Variants of an antibody Fv against an HTH HARE-type domain

The starting design is an antibody Fv modelled against an HTH HARE-type domain-containing protein from the Terrabacteria group, possibly a single domain of it. Its heavy chain (HC) and light chain (LC) sit across the target's helices and a neighbouring stretch of strand and loop.

Target: MTVDDWVLEAVQLAGANGATVRDVQRRIDERHYEELAIDTIEASLATLLISERVTEQDGRWTFVRKTTKEDALKRLFGDA

Starting design: VH: EVTLKESGPALVKPTQTLTLTCTFSGFSISTDDFTYGWIRQPPGKALEWLANIRFDDKKWYNPSLKNRLTISKDTSKNQVVLTMTNMDPVDTATYYCARGVAFGFSVWGQGTMVTVSS VL: DIQMTQSPSSLSASVGDRVTITCLASEDIKQSLAWYQQKPGKAPKLLIYAASKLQSGVPSRFSGSGSGTDYTLTISSLQPEDFATYYCQQSWSYSRTFGGGTKVEIK

Modelled complex:
């Protein structure tokens, strides 16, 4: 849907090893058939870092895997 | 394990062109997705950013120095090069190279002192 | 060009003190701010990035906060190794402007 959604998906699919910026670009191209500009991916990663959806170490981006209170409530009560 | 080392002349005469080289060890600038920068610091003064080059060769320059600066990569030597024209005594500073991502430089060289004097 | 105004320019403090350093940007920098520590004769060391994210290997007594134009570095309990000069740097614009620095000295 959004660029941030695609970037987050690409980082999540990279698993614990993480993704570089070019890895994110390649994964989005492979999955969504769109070669996003590096500037666009870096801006998206910055947004996701500030919102704590990803972390960065040594040029590698990893998905933040936290069970939130909201996630825990969904498991307990089910949703829709 | 990652190291950056600045090299170049310690003394430059006014009007001459300064060329500084940053040599990287422990990683390859051709395959890693970092941004590389040059920063200087006159003795006893604040840090001043000079230029960046990103892994895809996109470049940025300090606007006040833009006409004097050129940054480039030499991937065969694992180096980043800064050229600064028309040196003046006010350009006397320690020059650092650094590596990082969009939000900051996490690895720095030790710096090299450049004195501009007749 | 985004101007960064850092304050104070210097301060004196004792071991164990809480120290607060501020940076004001001339425009919204969207939390694209780093904090560096520099000891005499040494290269700067990254402490904080993205306004509040602690760099790997940096002690938890360092913290960053802020948004918009106003940003703060806090040292919760000053240690002897923390006497140094601190710089902020914005990375929102391509000009990558540093603040003027804050020297933290032993009182």
């Amino acid at each position: 849907m959004t660029v941030d959604d695609w970037v987050l998906e690409a980082v999540q699919l990279a698993g614990a090893n993480g993704a570089t910026v070019r890895d994110v670009q390649r994964r989005i191209d492979e999955r969504h058939y769109e070669e996003l500009a590096i500037d666009t991916i870096e801006a998206s990663l910055a947004t996701l870092l500030i919102s704590e959806r990803v972390t960065e170490q040594d040029g590698r981006w990893t998905f933040v895997r936290k069970t939130t209170k909201e996630d825990a409530l969904k498991r307990l009560f089910g949703d829709a | 394990e990652v190291t950056l080392k600045e090299s170049g002349p310690a003394l430059v005469k006014p009007t001459q062109t300064l060329t500084l080289t940053c040599t990287f060890s422990g990683f390859s600038i051709s395959t890693d997705d970092f941004t590389y920068g040059w920063i200087r610091q006159p003795p006893g003064k604040a840090l001043e950013w000079l230029a960046n080059i990103r892994f895809d060769d996109k470049k940025w320059y300090n606007p006040s120095l833009k006409n004097r600066l050129t940054i480039s990569k030499d991937t065969s030597k694992n180096q980043v090069v800064l050229t600064m024209t028309n040196m003046d005594p006010v350009d006397t500073a320690t020059y650092y190279c650094a590596r990082g991502v969009a939000f900051g430089f996490s690895v720095w060289g030790q710096g090299t002192m450049v004195t501009v004097s007749s | 060009d985004i101007q960064m105004t850092q304050s104070p320019s210097s301060l004196s403090a004792s071991v164990g003190d809480r120290v607060t350093i501020t940076c004001l940007a001339s425009e919204d920098i969207k939390q694209s701010l780093a904090w560096y520590q520099q000891k005499p004769g040494k290269a700067p060391k990254l402490l904080i990035y993205a306004a509040s994210k602690l760099q790997s290997g940096v002690p938890s007594r360092f913290s960053g906060s802020g948004s918009g134009t106003d940003y703060t570095l806090t040292i919760s309990s000053l240690q002897p190794e923390d006497f140094a000069t601190y710089y902020c740097q914005q990375s929102w614009s391509y000009s990558r402007t540093f603040g003027g620095g804050t020297k933290v000295e032993i009182k």

All structures and binding outcomes here are computer predictions, not measurements. Numbering is sequential along each chain; binder residues are marked HC or LC, and unmarked residues are the target's.

HC Asp33 and HC Phe55 meet the target around Arg22, while HC Arg54 and HC Lys58 pair with acidic Asp39. HC Phe103 and several LC residues cover a hydrophobic patch around Leu49 and Ile50.

Trial 1. What do LC Gln31 to Ile and LC Tyr94 to Arg do to the interaction with the target?

Prediction: They loosen it. In the start, LC Gln31 rests against Ile50 and LC Tyr94 grazes Asp39. The variant cannot be placed reliably, so neither mutation can be singled out.

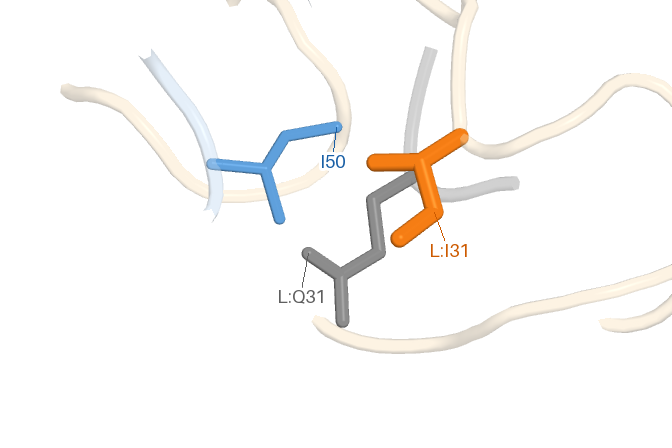
LC Gln31 to Ile beside Ile50, with the old side chain gray, the new one orange and the target blue. The close-ups each come from a single predicted structure, whose polar contacts are dashed; the description keeps to bonds found in a majority of the models.

Trial 2. Is the LC Lys53 to Phe variant better, worse or the same as the running best?

Prediction: Far worse. LC Lys53 forms a salt bridge with Glu52, which an uncharged ring cannot replace. That loss is a likely cause, though the variant's pose is uncertain.

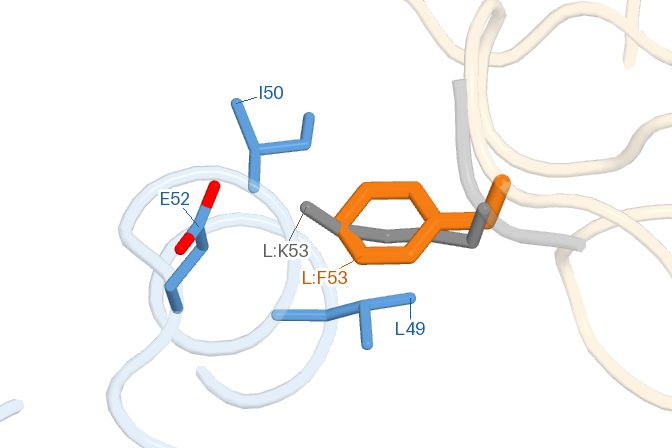
LC Lys53 to Phe, with Leu49, Ile50 and Glu52.

Trial 3. How would you characterise the impact of HC Val101 to Thr and LC Ser32 to Leu on the bound state?

Prediction: It is stabilised, and both mutations carry forward. HC Val101 lies against Glu56, whereas threonine only brushes Glu56 and Gly59. LC Ser32 has no lasting contact, but leucine reaches Ala46, and HC Phe103 gains Trp61. Fuller hydrophobic packing may explain the pair's advantage.

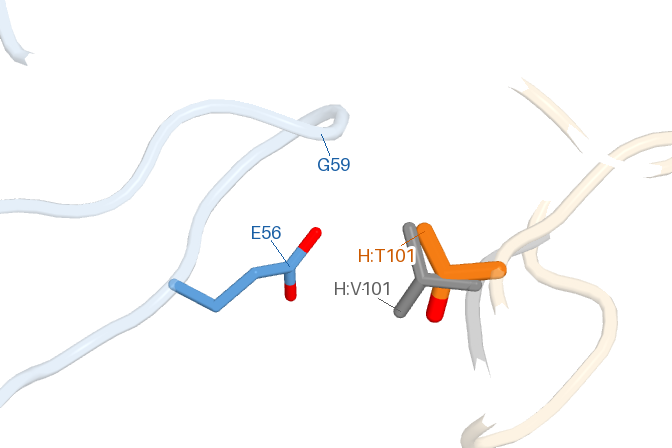
HC Val101 to Thr, with Glu56 and Gly59.

Trial 4. Can a variant with HC Asp33 to Glu and HC Thr101 to Val out-bind the running best?

Prediction: No, it falls short. Glutamate keeps the hydrogen bonds to Thr20 and the backbone of Val21 and Arg22, but loses the Arg22 salt bridge. Valine regains its packing against Glu56. Backbone hydrogen bonds linking HC Asp32 with Arg22 and LC Tyr49 with Glu56 also disappear. The longer acid may fit less well, although its effect is not isolated.

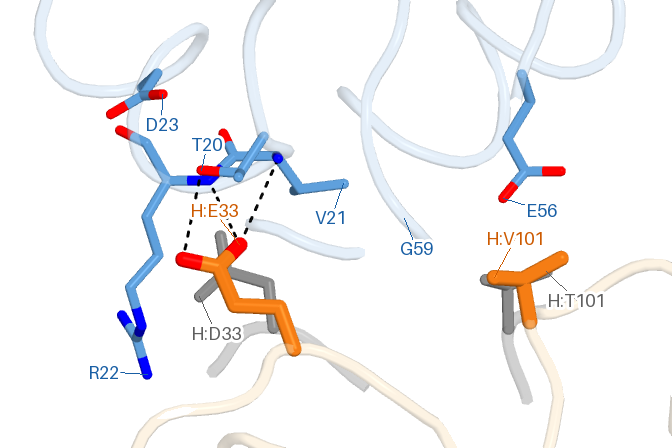
HC Asp33 to Glu and HC Thr101 to Val, with Thr20, Val21, Arg22 and Glu56.

Trial 5. Suppose HC Phe55 is changed to Leu. Would that be an upgrade for binding?

Prediction: No, a large downgrade. The ring nestles against Val21, Arg22 and Ile38. The variant has no dependable pose, but leucine probably lacks the breadth to cover that surface.

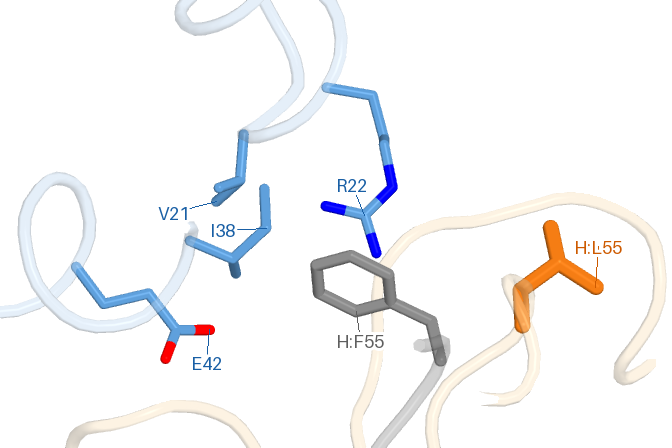
HC Phe55 to Leu, with Val21, Arg22, Ile38 and Glu42.

Trial 6. Do HC Asp32 to Ser and LC Tyr94 to Asn compromise binding relative to the running best?

Prediction: No, they improve it, and both are kept. HC Ser32 preserves the backbone hydrogen bond with Arg22, and LC position 94 has no steady contact before or after. The contacts do not explain the gain.

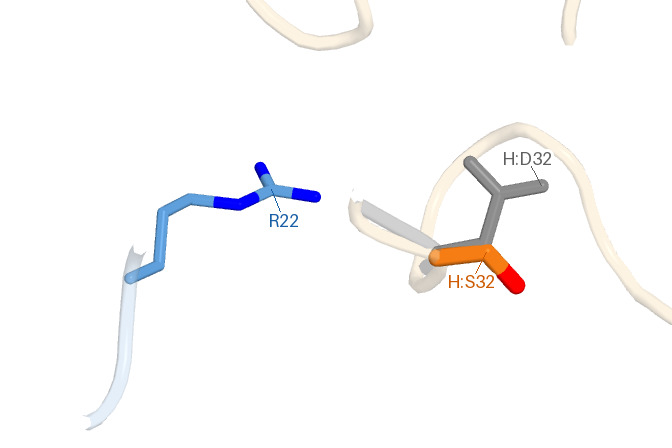
HC Asp32 to Ser beside Arg22.

Trial 7. What do HC Phe34 to Lys and HC Arg54 to His do to the interaction?

Prediction: They loosen it greatly. HC Phe34 leans on Asp58, while HC Arg54 lies along Ile38 and forms salt bridges with Asp39 and Glu42. Shorter, mostly neutral histidine seems ill suited to those acids, but the new pose is uncertain and either mutation could be responsible.

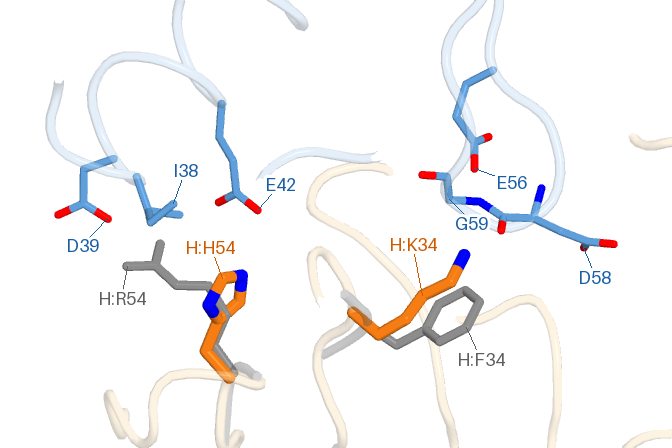
HC Arg54 to His and HC Phe34 to Lys laid onto the earlier pose, with Ile38, Asp39, Glu42 and Asp58.

Trial 8. Is binding better, worse or the same with HC Phe55 to Val and HC Arg99 to Lys?

Prediction: Far worse, with no trustworthy placement. HC Arg99 only skims Asp58 beforehand. Losing the ring against Val21, Arg22 and Ile38 could suffice, as trial 5 suggests, though the lysine may contribute.

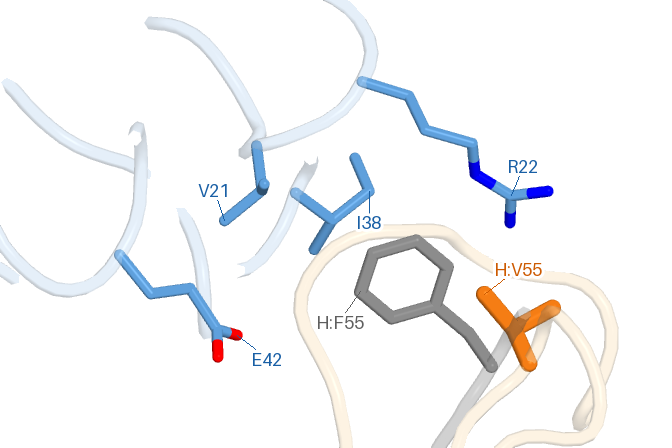
HC Phe55 to Val laid onto the earlier pose, with Val21, Arg22 and Ile38.

Trial 9. How do HC Asp33 to Ala and HC Phe34 to Pro affect the bound state?

Prediction: It is strongly destabilised. Alanine lacks the carboxylate that engages Thr20 through Arg22, and proline removes the ring beside Asp58 and may distort the loop. With no clear pose, both explanations remain tentative.

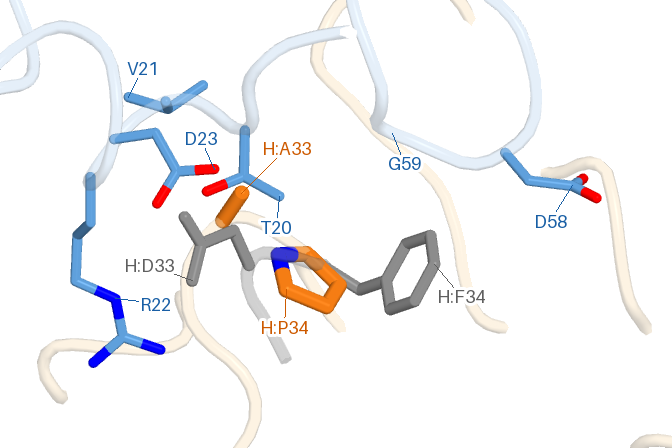
HC Asp33 to Ala and HC Phe34 to Pro laid onto the earlier pose, with Thr20, Arg22 and Asp58.

Trial 10. Can the HC Phe105 to Leu variant out-bind the running best?

Prediction: Yes, it can, and it takes over. Neither side chain holds a target contact, but LC Tyr49 gains a hydrogen bond to the Glu56 side chain. The benefit may be indirect, through repacking within the antibody.

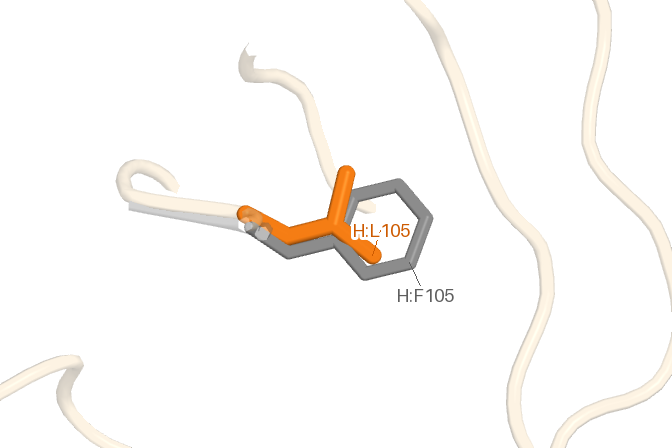
HC Phe105 to Leu, with no target residue close enough to draw.

Trial 11. Suppose LC Ser95 is changed to Pro. Would that be an upgrade?

Prediction: No, a steep downgrade. Neither residue engages the target. HC Phe34 picks up Gly59, but the new bond between LC Tyr49 and Glu56 is lost. Proline's rigid backbone may reshape the loop and disturb its neighbours.

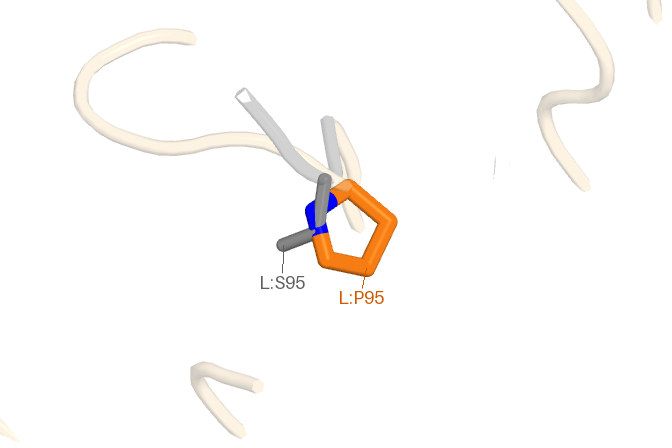
LC Ser95 to Pro in close-up.

Trial 12. Does HC Ser30 to Ala compromise binding?

Prediction: No, it roughly matches the running best, which stays. Both residues just graze Arg22, so the hydroxyl appears dispensable.

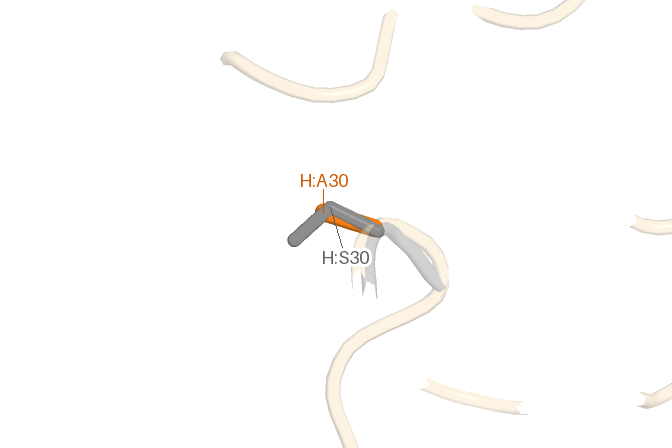
HC Ser30 to Ala in close-up.

Trial 13. What does combining HC Ser30 to Ala with LC Ser95 to Pro do to the interaction?

Prediction: It loosens it sharply. Contacts at both positions are unchanged, but LC Tyr49 again loses its bond to the Glu56 side chain. Trials 11 and 12 point to the proline.

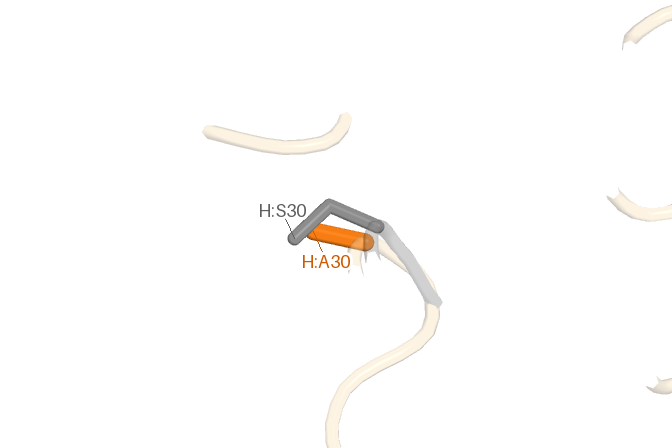
A close view of HC Ser30 to Ala.

Trial 14. Is the LC Lys30 to Tyr variant better, worse or the same for binding?

Prediction: Worse. Either side chain merely brushes Ile50, so local contacts offer little explanation. Elsewhere, the bond from LC Tyr49 to the Glu56 side chain disappears, which may contribute.

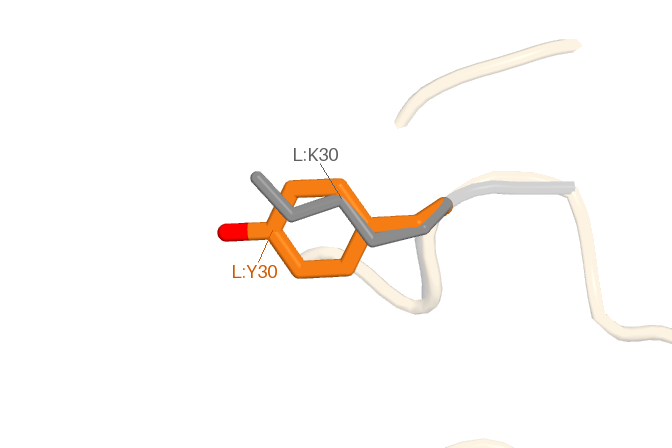
LC Lys30 to Tyr in close-up.

Trial 15. What is the impact of HC Ser30 to Ala and LC Asn94 to Tyr on the bound state?

Prediction: Its stability is essentially unaltered, and neither mutation is kept. Alanine still grazes Arg22, tyrosine adds a hydrogen bond to Asp39, and LC Leu32 regains contact with Ala46, but HC Asp33 loses its bond to the Val21 backbone. Since restoring tyrosine costs little, HC Ser32 may account for the gain in trial 6.

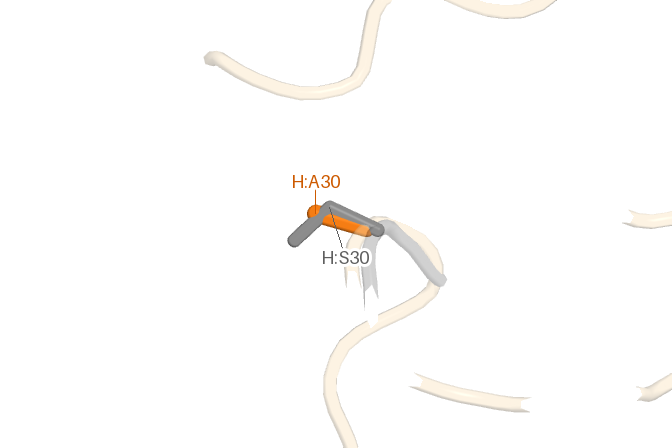
HC Ser30 to Ala, with no target residue in view.

Trial 16. Can the HC Lys58 to Tyr variant out-bind the running best?

Prediction: No, it roughly ties, and lysine stays. The salt bridge with Asp39 goes, and tyrosine makes no lasting contact. That bridge seems expendable, perhaps because HC Arg54 also pairs with Asp39.

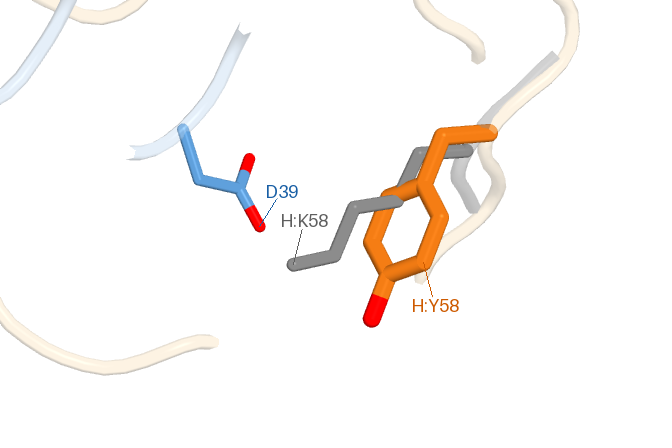
HC Lys58 to Tyr beside Asp39.

Trial 17. Suppose LC Lys30 to Tyr comes with LC Tyr49 to Arg. Would that be an upgrade?

Prediction: No, a downgrade. Arginine keeps the bond to the Glu56 backbone and trades the side-chain hydrogen bond for a salt bridge, but gives up packing against Leu49. LC Tyr30 still only brushes Ile50 and is unfavourable alone, so arginine's own effect is unclear.

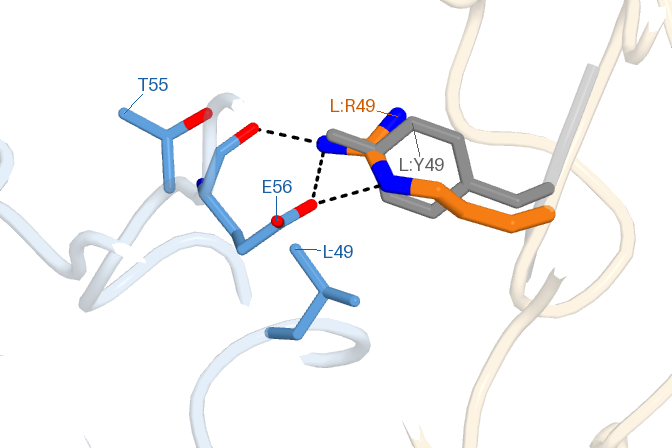
LC Tyr49 to Arg, with Leu49, Thr55 and Glu56.

The overall best is the design from trial 10, predicted to bind far better than the start, with a confidently modelled interface. It carries HC Asp32 to Ser, HC Val101 to Thr, HC Phe105 to Leu, LC Ser32 to Leu and LC Tyr94 to Asn.

Final design: VH: EVTLKESGPALVKPTQTLTLTCTFSGFSISTSDFTYGWIRQPPGKALEWLANIRFDDKKWYNPSLKNRLTISKDTSKNQVVLTMTNMDPVDTATYYCARGTAFGLSVWGQGTMVTVSS VL: DIQMTQSPSSLSASVGDRVTITCLASEDIKQLLAWYQQKPGKAPKLLIYAASKLQSGVPSRFSGSGSGTDYTLTISSLQPEDFATYYCQQSWSNSRTFGGGTKVEIK

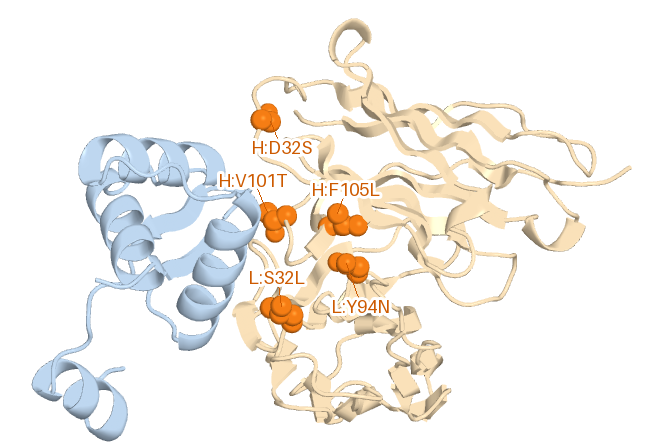
The final complex, with the target pale blue, the binder pale orange and side chains that differ from the start as orange spheres.

What does this target want from a binder?

The predictions favour an aromatic ring at HC 55, spanning Val21, Arg22 and Ile38, and a positive side chain at LC 53, facing Glu52. Paired mutations suggest, less firmly, keeping a short acid at HC 33 for Thr20 through Arg22, arginine at HC 54 for Asp39 and Glu42, and phenylalanine at HC 34 beside Asp58. In the best model, HC Phe103 covers Ala46, Leu49 and Trp61, HC Arg99 pairs with Asp58, and LC Tyr49 links Leu49 packing with hydrogen bonds to Glu56.

The predictions also favour leucine at HC 105, probably serine at HC 32, and LC Leu32 together with HC Thr101. They tolerate alanine at HC 30 and tyrosine at HC 58. They argue against smaller aliphatic residues at HC 55, phenylalanine at LC 53, tyrosine at LC 30 and proline at LC 95, even though that last position makes no steady contact with the target.